Client: The target is a DUF3077 domain-containing protein from Pseudomonas, possibly just one domain of it: MDDQASTVADTLELLHLKQVAIRAALEELSLWVSHRGSVHIHENVMAALAILDIHAEAISSGLERLRA

The starting binder is a nanobody, numbered sequentially along its chain: QVQLVESGGGLVQAGGSLRLSCAASGYTDNTVLYGWFRQAPGKEREGVAAMEVADGETLYADSVKGRFTISRDKGKNTVYLQMDSLKPEDTATYYCAAQALEPDGSYEFHWGQGTQVTVSS

In silico complex, binder last:
């Protein structure tokens, strides 16, 4: 992997890791909301996060290909 | 508000195929994404496939990629999930969902009642 391609892969990985951290924070907040009785809001957030997880799988797979 | 009705579930042997349909009615102009989710007994609901309305881009969970295909007939306002090479692990209640962008900028998911898919070995 040349230096420019490695820099792109490193940068994309950092963005992916930031997304993972944000996802974790949103799930924690959503669970807190659910425990206070707002089950509908929690379900709506978790559905959105399930879609995000599919995107995250694709990003992770792409990063593997970039570093191979 | 969009209303969703699933159909096409049933019992099928492993290796078989089923095609699920999701008829969308009511107000659909603010729908930005259609998706299929599933939930097996004792498990959390998981995303299976999704289609973005604006560009038709499709997404698939790794567990179904290459076996399942989401599609949409705009004229009939119907979303499909073609399920091929079915495995016992695909046994679940399948839900159609529509994500709507509400006027206040929030996103809201609307759900069908679900249709059962059972894959026997």
């Amino acid at each position: 992997m040349d230096d420019q391609a490695s820099t792109v892969a490193d940068t994309l990985e950092l963005l992916h890791l930031k997304q993972v951290a944000i996802r974790a924070a949103l799930e924690e907040l959503s669970l807190w909301v659910s425990h206070r009785g707002s089950v509908h809001i929690h379900e709506n957030v978790m559905a959105a996060l399930a879609i995000l997880d599919i995107h995250a799988e694709a990003i992770s797979s792409g990063l593997e290909r970039l570093r191979a | 508000q969009v209303q969703l009705v699933e159909s096409g579930g049933g019992l099928v042997q492993a290796g078989g195929s089923l095609r699920l349909s999701c008829a969308a009615s009511g107000y659909t102009d603010n729908t930005v994404l259609y998706g299929w989710f599933r939930q097996a007994p004792g498990k959390e609901r998981e995303g299976v496939a999704a289609m973005e309305v604006a560009d038709g881009e499709t997404l698939y969970a790794d567990s179904v990629k290459g076996r399942f295909t989401i599609s949409r007939d705009k004229g009939k306002n119907t979303v499909y999930l073609q399920m091929d090479s079915l495995k016992p692990e695909d046994t679940a209640t399948y839900y159609c969902a529509a994500q709507a962008l509400e006027p206040d900028g929030s996103y809201e998911f609307h759900w069908g009642q679900g249709t059962q898919v059972t894959v026997s070995s």

Where do they meet?

Consultant: On a helical surface of the target. Its Ala47, Ala48, Ala50, Ile51 and Ile54 form a nonpolar patch, with His40 and Asn44 toward one end and His55 and Glu57 toward the other. The binder uses its CDR loops and framework residues, including Phe37 and Trp111. All structures and binding verdicts here are computed, not measured. Each variant is compared with the reference, the best design so far.

Client: The binder's Phe109, in CDR3, packs on the target's Ala47 and Ala48, and its backbone hydrogen-bonds to Asn44. In what direction, if any, would F109Y move predicted binding?

Consultant: Downward. The variant has no reliable pose, so its contacts are unknown. The added hydroxyl may be hard to accommodate against a nonpolar surface.

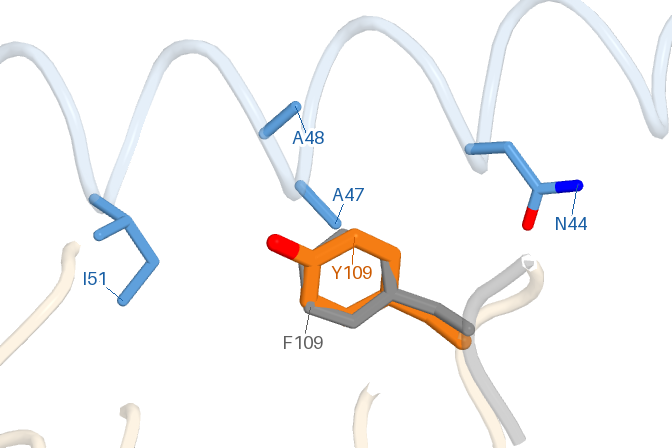
F109Y beside the target's Asn44, Ala47, Ala48 and Ile51, with the old side chain gray, the new one orange and target residues blue. Dashes in these pictures mark polar contacts in a single prediction; the discussion ignores those that don't recur across predictions.

Client: Suppose F109P replaced that same ring. Would the binder be predicted to bind more poorly?

Consultant: Yes, far more poorly, again without a dependable pose. Proline removes the aromatic surface and has no backbone NH to donate, so both packing and hydrogen bonding could suffer.

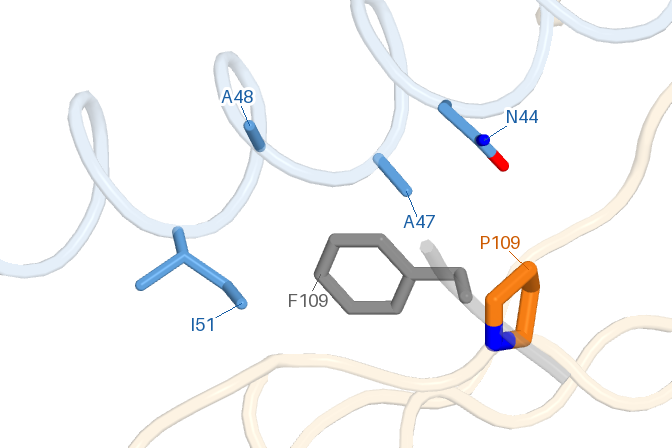
F109P with the target's Asn44, Ala47, Ala48 and Ile51.

Client: Next door, Glu108 hydrogen-bonds to the target's His40. Is predicted binding impaired by E108S?

Consultant: Yes, severely, and the binder's placement becomes uncertain. Serine is uncharged and probably too short to reach the histidine.

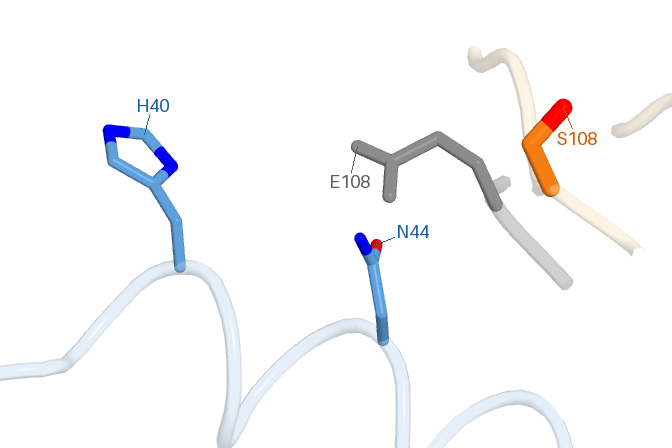
E108S with the target's His40 and Asn44.

Client: Leu59, in CDR2, rests against the target's His55, and Phe109 covers the two alanines. Which way would L59S+F109R move predicted binding?

Consultant: Sharply downward, with no trustworthy pose. Two nonpolar contacts give way to polar groups, and burying arginine's charge could be costly, but I can't divide the blame.

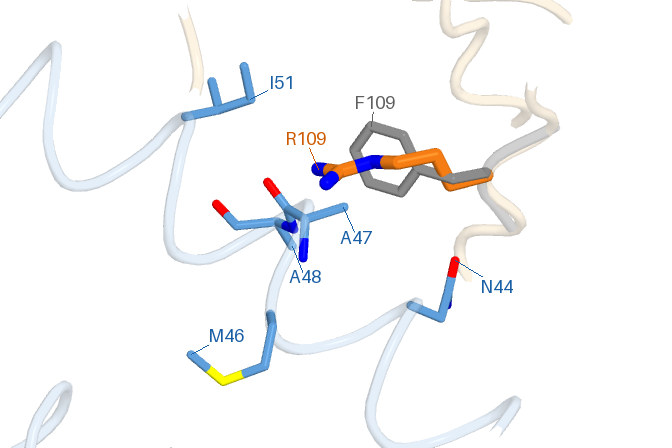
F109R, with the variant laid onto the earlier design's pose, near the target's Asn44, Ala47, Ala48 and Ile51.

Client: Ser106, in CDR3, has no steady contact with the target. With S106W, would you expect a poorer binder?

Consultant: No, a better one is predicted, and it becomes the reference. Trp106 packs against the target's Asn44. The broad indole ring likely fills space that serine leaves open, beside the existing backbone hydrogen bonds.

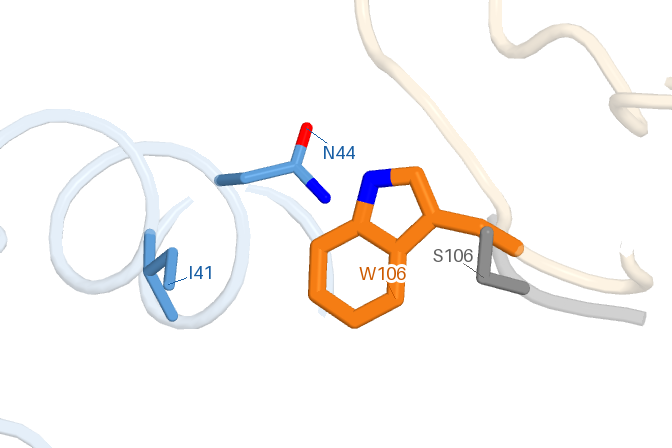
S106W with the target's Ile41 and Asn44.

Client: Back to Glu108 and its hydrogen bond with His40. Does E108Y impair modelled binding?

Consultant: Yes, it does. Tyr108 only grazes the target's Asn44, and the His40 bond is gone. Extra bulk seems no substitute for a well-placed carboxylate.

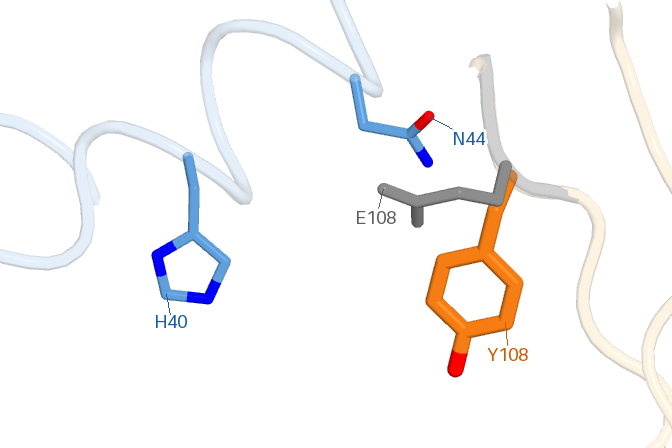
E108Y with the target's His40 and Asn44.

Client: Leu33, in CDR1, packs on the target's Ile51, while Gln99, in CDR3, makes no lasting contact. Where would L33Q+Q99R take predicted binding?

Consultant: Upward, so both mutations enter the reference. Gln33 just brushes Ile51, and Arg99 just brushes Ala48. Such faint contacts don't explain the gain, and neither mutation can be credited alone.

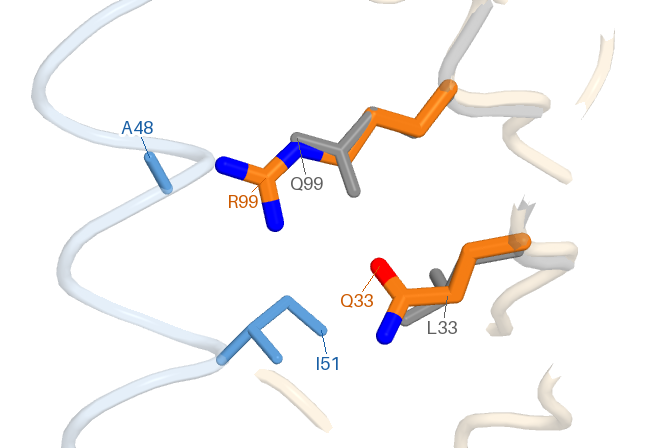
L33Q+Q99R with the target's Ala48 and Ile51.

Client: In this reference, Glu108 both hydrogen-bonds to His40 and packs against it. Suppose E108K were present. Would predicted binding be poorer?

Consultant: Yes, poorer. Lys108 loses His40 and scarcely reaches Asn44. Lysine has length but can't accept a hydrogen bond. Together with serine and tyrosine, it suggests that the histidine needs an acceptor in just the right place.

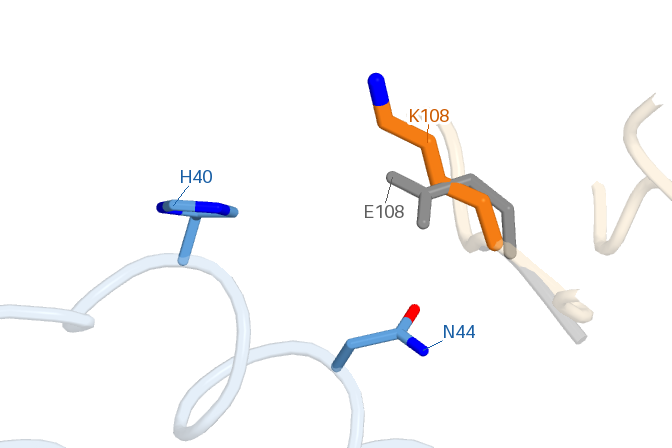
E108K with the target's His40 and Asn44.

Client: The binder's own Ala50, in CDR2, lightly touches the target's Ile51. Is predicted binding impaired by A50P?

Consultant: Not at all; it's enhanced, and this is the new reference. Pro50 packs on Ile51 and Ile54, and the binder's Phe109 now reaches Ile51 too. Proline's compact nonpolar ring probably fits the isoleucines more closely than a methyl group, and it may also steady the backbone.

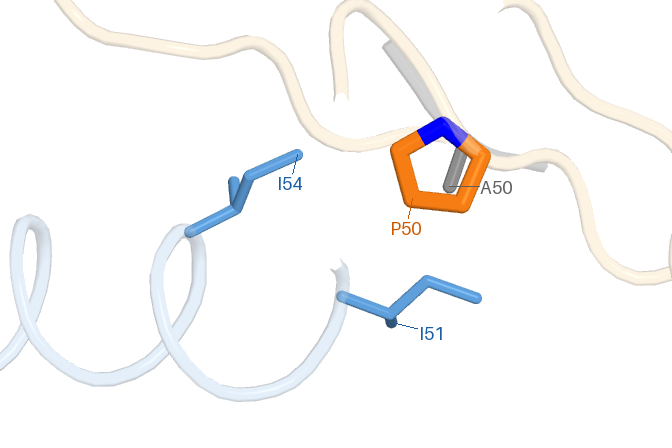
A50P with the target's Ile51 and Ile54.

Client: Tyr107, in CDR3, hydrogen-bonds through its backbone to the target's Asn44. In what direction, if any, would Y107D move computed binding?

Consultant: It stays about where it is, and the reference keeps tyrosine. Asp107 makes the same bond. Because that comes from the main chain, the ring appears dispensable.

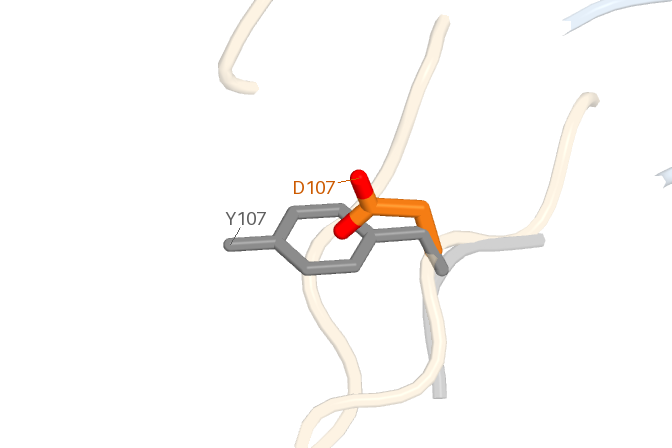
Y107D, with no target residue close enough to be drawn.

Client: Phe109 now lies against Ala47, Ala48 and Ile51, still with its backbone bond to Asn44. Would F109S make this a poorer binder in the predictions?

Consultant: Yes, a much poorer one, with no convincing pose. Serine can offer the same backbone groups, so the likely problem is losing the ring that covers the nonpolar patch.

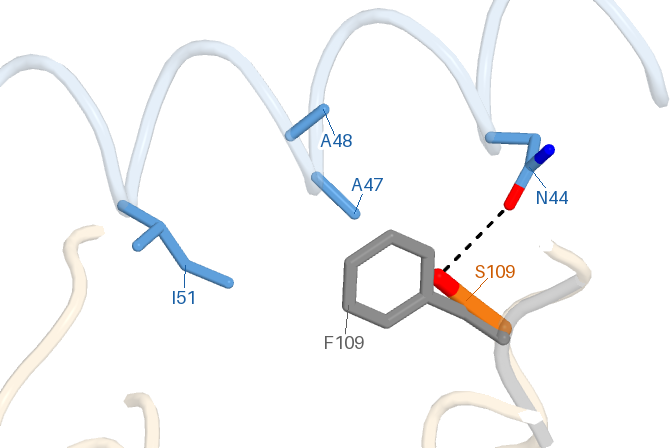
F109S with the target's Asn44, Ala47, Ala48 and Ile51.

Client: Arg99 skims the target's Ala48 and Ile51. Is predicted binding impaired by R99K?

Consultant: No, it's roughly preserved, and arginine stays. Lys99 has no steady contact, and Phe109 loses its packing on Ile51. Apparently these particular contacts contribute little.

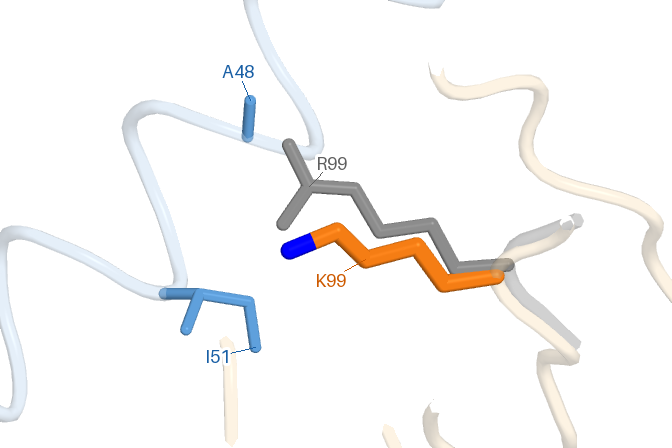
R99K with the target's Ala48 and Ile51.

Client: Thr31, in CDR1, has no consistent contact with the target. Which way, if any, would T31V shift predicted binding?

Consultant: Neither way to speak of, so the reference stands. Val31 makes no steady contact either. Swapping a hydroxyl for a methyl probably matters little away from the interface.

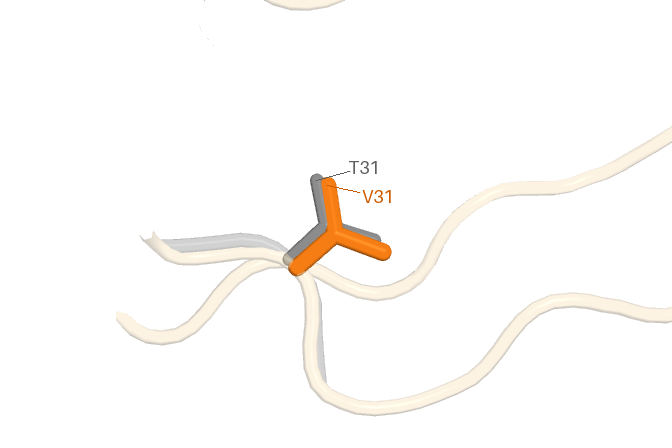
T31V, with no target residue near enough to be shown.

Client: Pro50 sits against the target's Ile51 and Ile54. Suppose P50G were present. Would you expect weaker binding?

Consultant: Yes, weaker binding is predicted. Gly50 holds neither contact. Having no side chain, it likely leaves a gap and loosens the backbone, which fits proline also outperforming alanine.

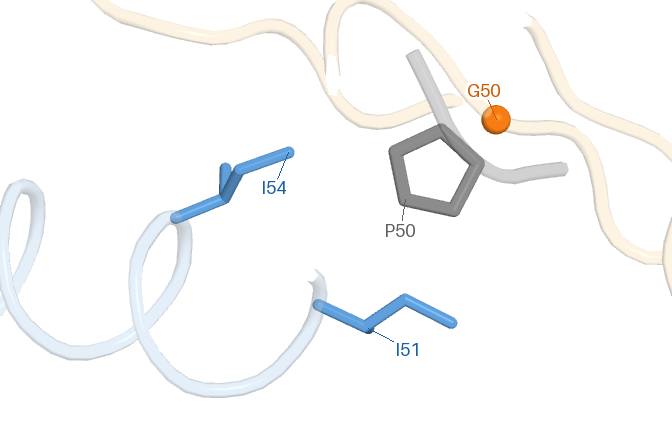
P50G with the target's Ile51 and Ile54.

Client: Leu59 now packs on Ile54 and His55, and Tyr107 has its backbone bond to Asn44. Does L59R+Y107R impair predicted binding?

Consultant: Yes, greatly. Arg59 packs on His55 and gains a hydrogen bond to it, but loses Ile54. Arg107 keeps the backbone bond, and the binder's Glu44 no longer sits near the like charge of the target's Glu27. The new bond and the eased repulsion evidently don't compensate. Lost nonpolar packing at 59 is a plausible cause, though neither arginine is tested alone.

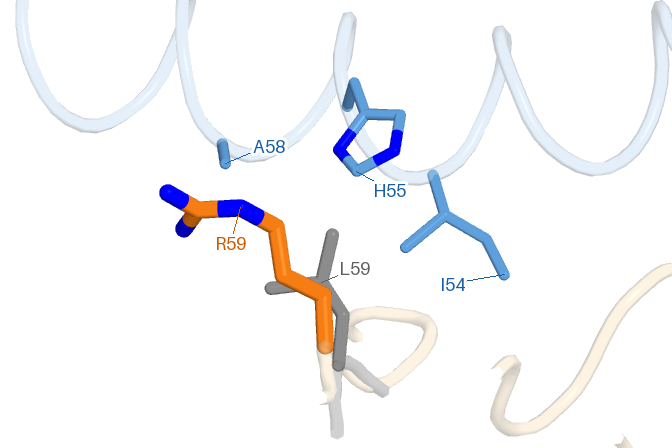
L59R with the target's Ile54, His55 and Ala58.

Client: Take Arg99, with its light touch on Ala48 and Ile51, and Tyr107, with its backbone bond. In what direction would R99N+Y107H move predicted binding?

Consultant: It stays roughly put, and the reference is unchanged. Asn99 has no steady contact, while His107 keeps the bond to Asn44. Both positions seem tolerant, as the single mutations there suggest.

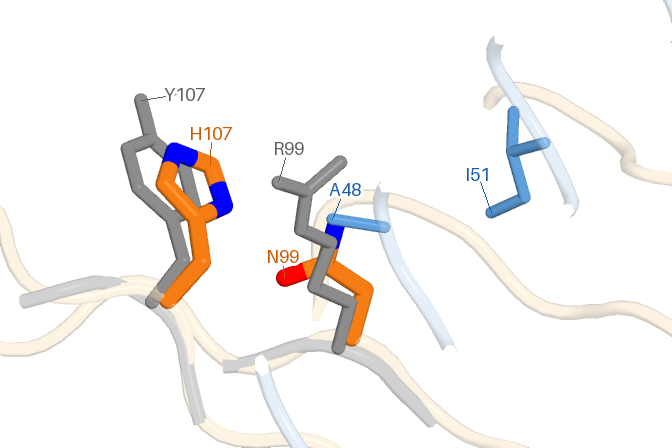
R99N+Y107H with the target's Ala48 and Ile51.

Client: Which design is best overall?

Consultant: The one carrying L33Q+A50P+Q99R+S106W. It is predicted to bind far better than the start, with moderate confidence in the modelled interface. Its sequence is: QVQLVESGGGLVQAGGSLRLSCAASGYTDNTVQYGWFRQAPGKEREGVAPMEVADGETLYADSVKGRFTISRDKGKNTVYLQMDSLKPEDTATYYCAARALEPDGWYEFHWGQGTQVTVSS

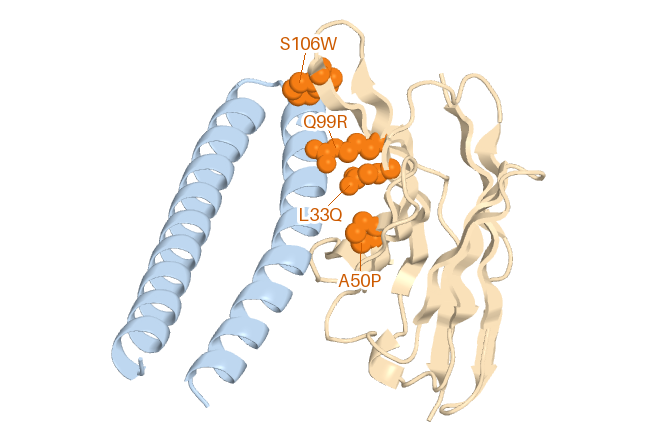
The whole final complex, with the target pale blue, the binder pale orange and the side chains that differ from the start as orange spheres.

Client: So what does this target want from a binder?

Consultant: The predictions favor close nonpolar cover of its alanine and isoleucine patch. That means the binder's Phe109 over Ala47, Ala48 and Ile51, a compact proline at 50 against Ile51 and Ile54, and probably leucine at 59 against Ile54 and His55. The framework's Phe37 and Trp111 also pack on the patch, and Asp62 contacts the target's Glu57 despite their like charges, but these three are untested.

At the polar end, the predictions favor Glu108 for the target's His40, backbone hydrogen bonds from 107 and 109 to Asn44, and a broad ring, Trp106, against that asparagine. Binder positions 31, 99 and 107 accept some variety. They argue against replacing Phe109, even with tyrosine, giving up the carboxylate at 108, or emptying position 50. Polar replacements for Leu59 also look risky, though they appear only alongside other mutations.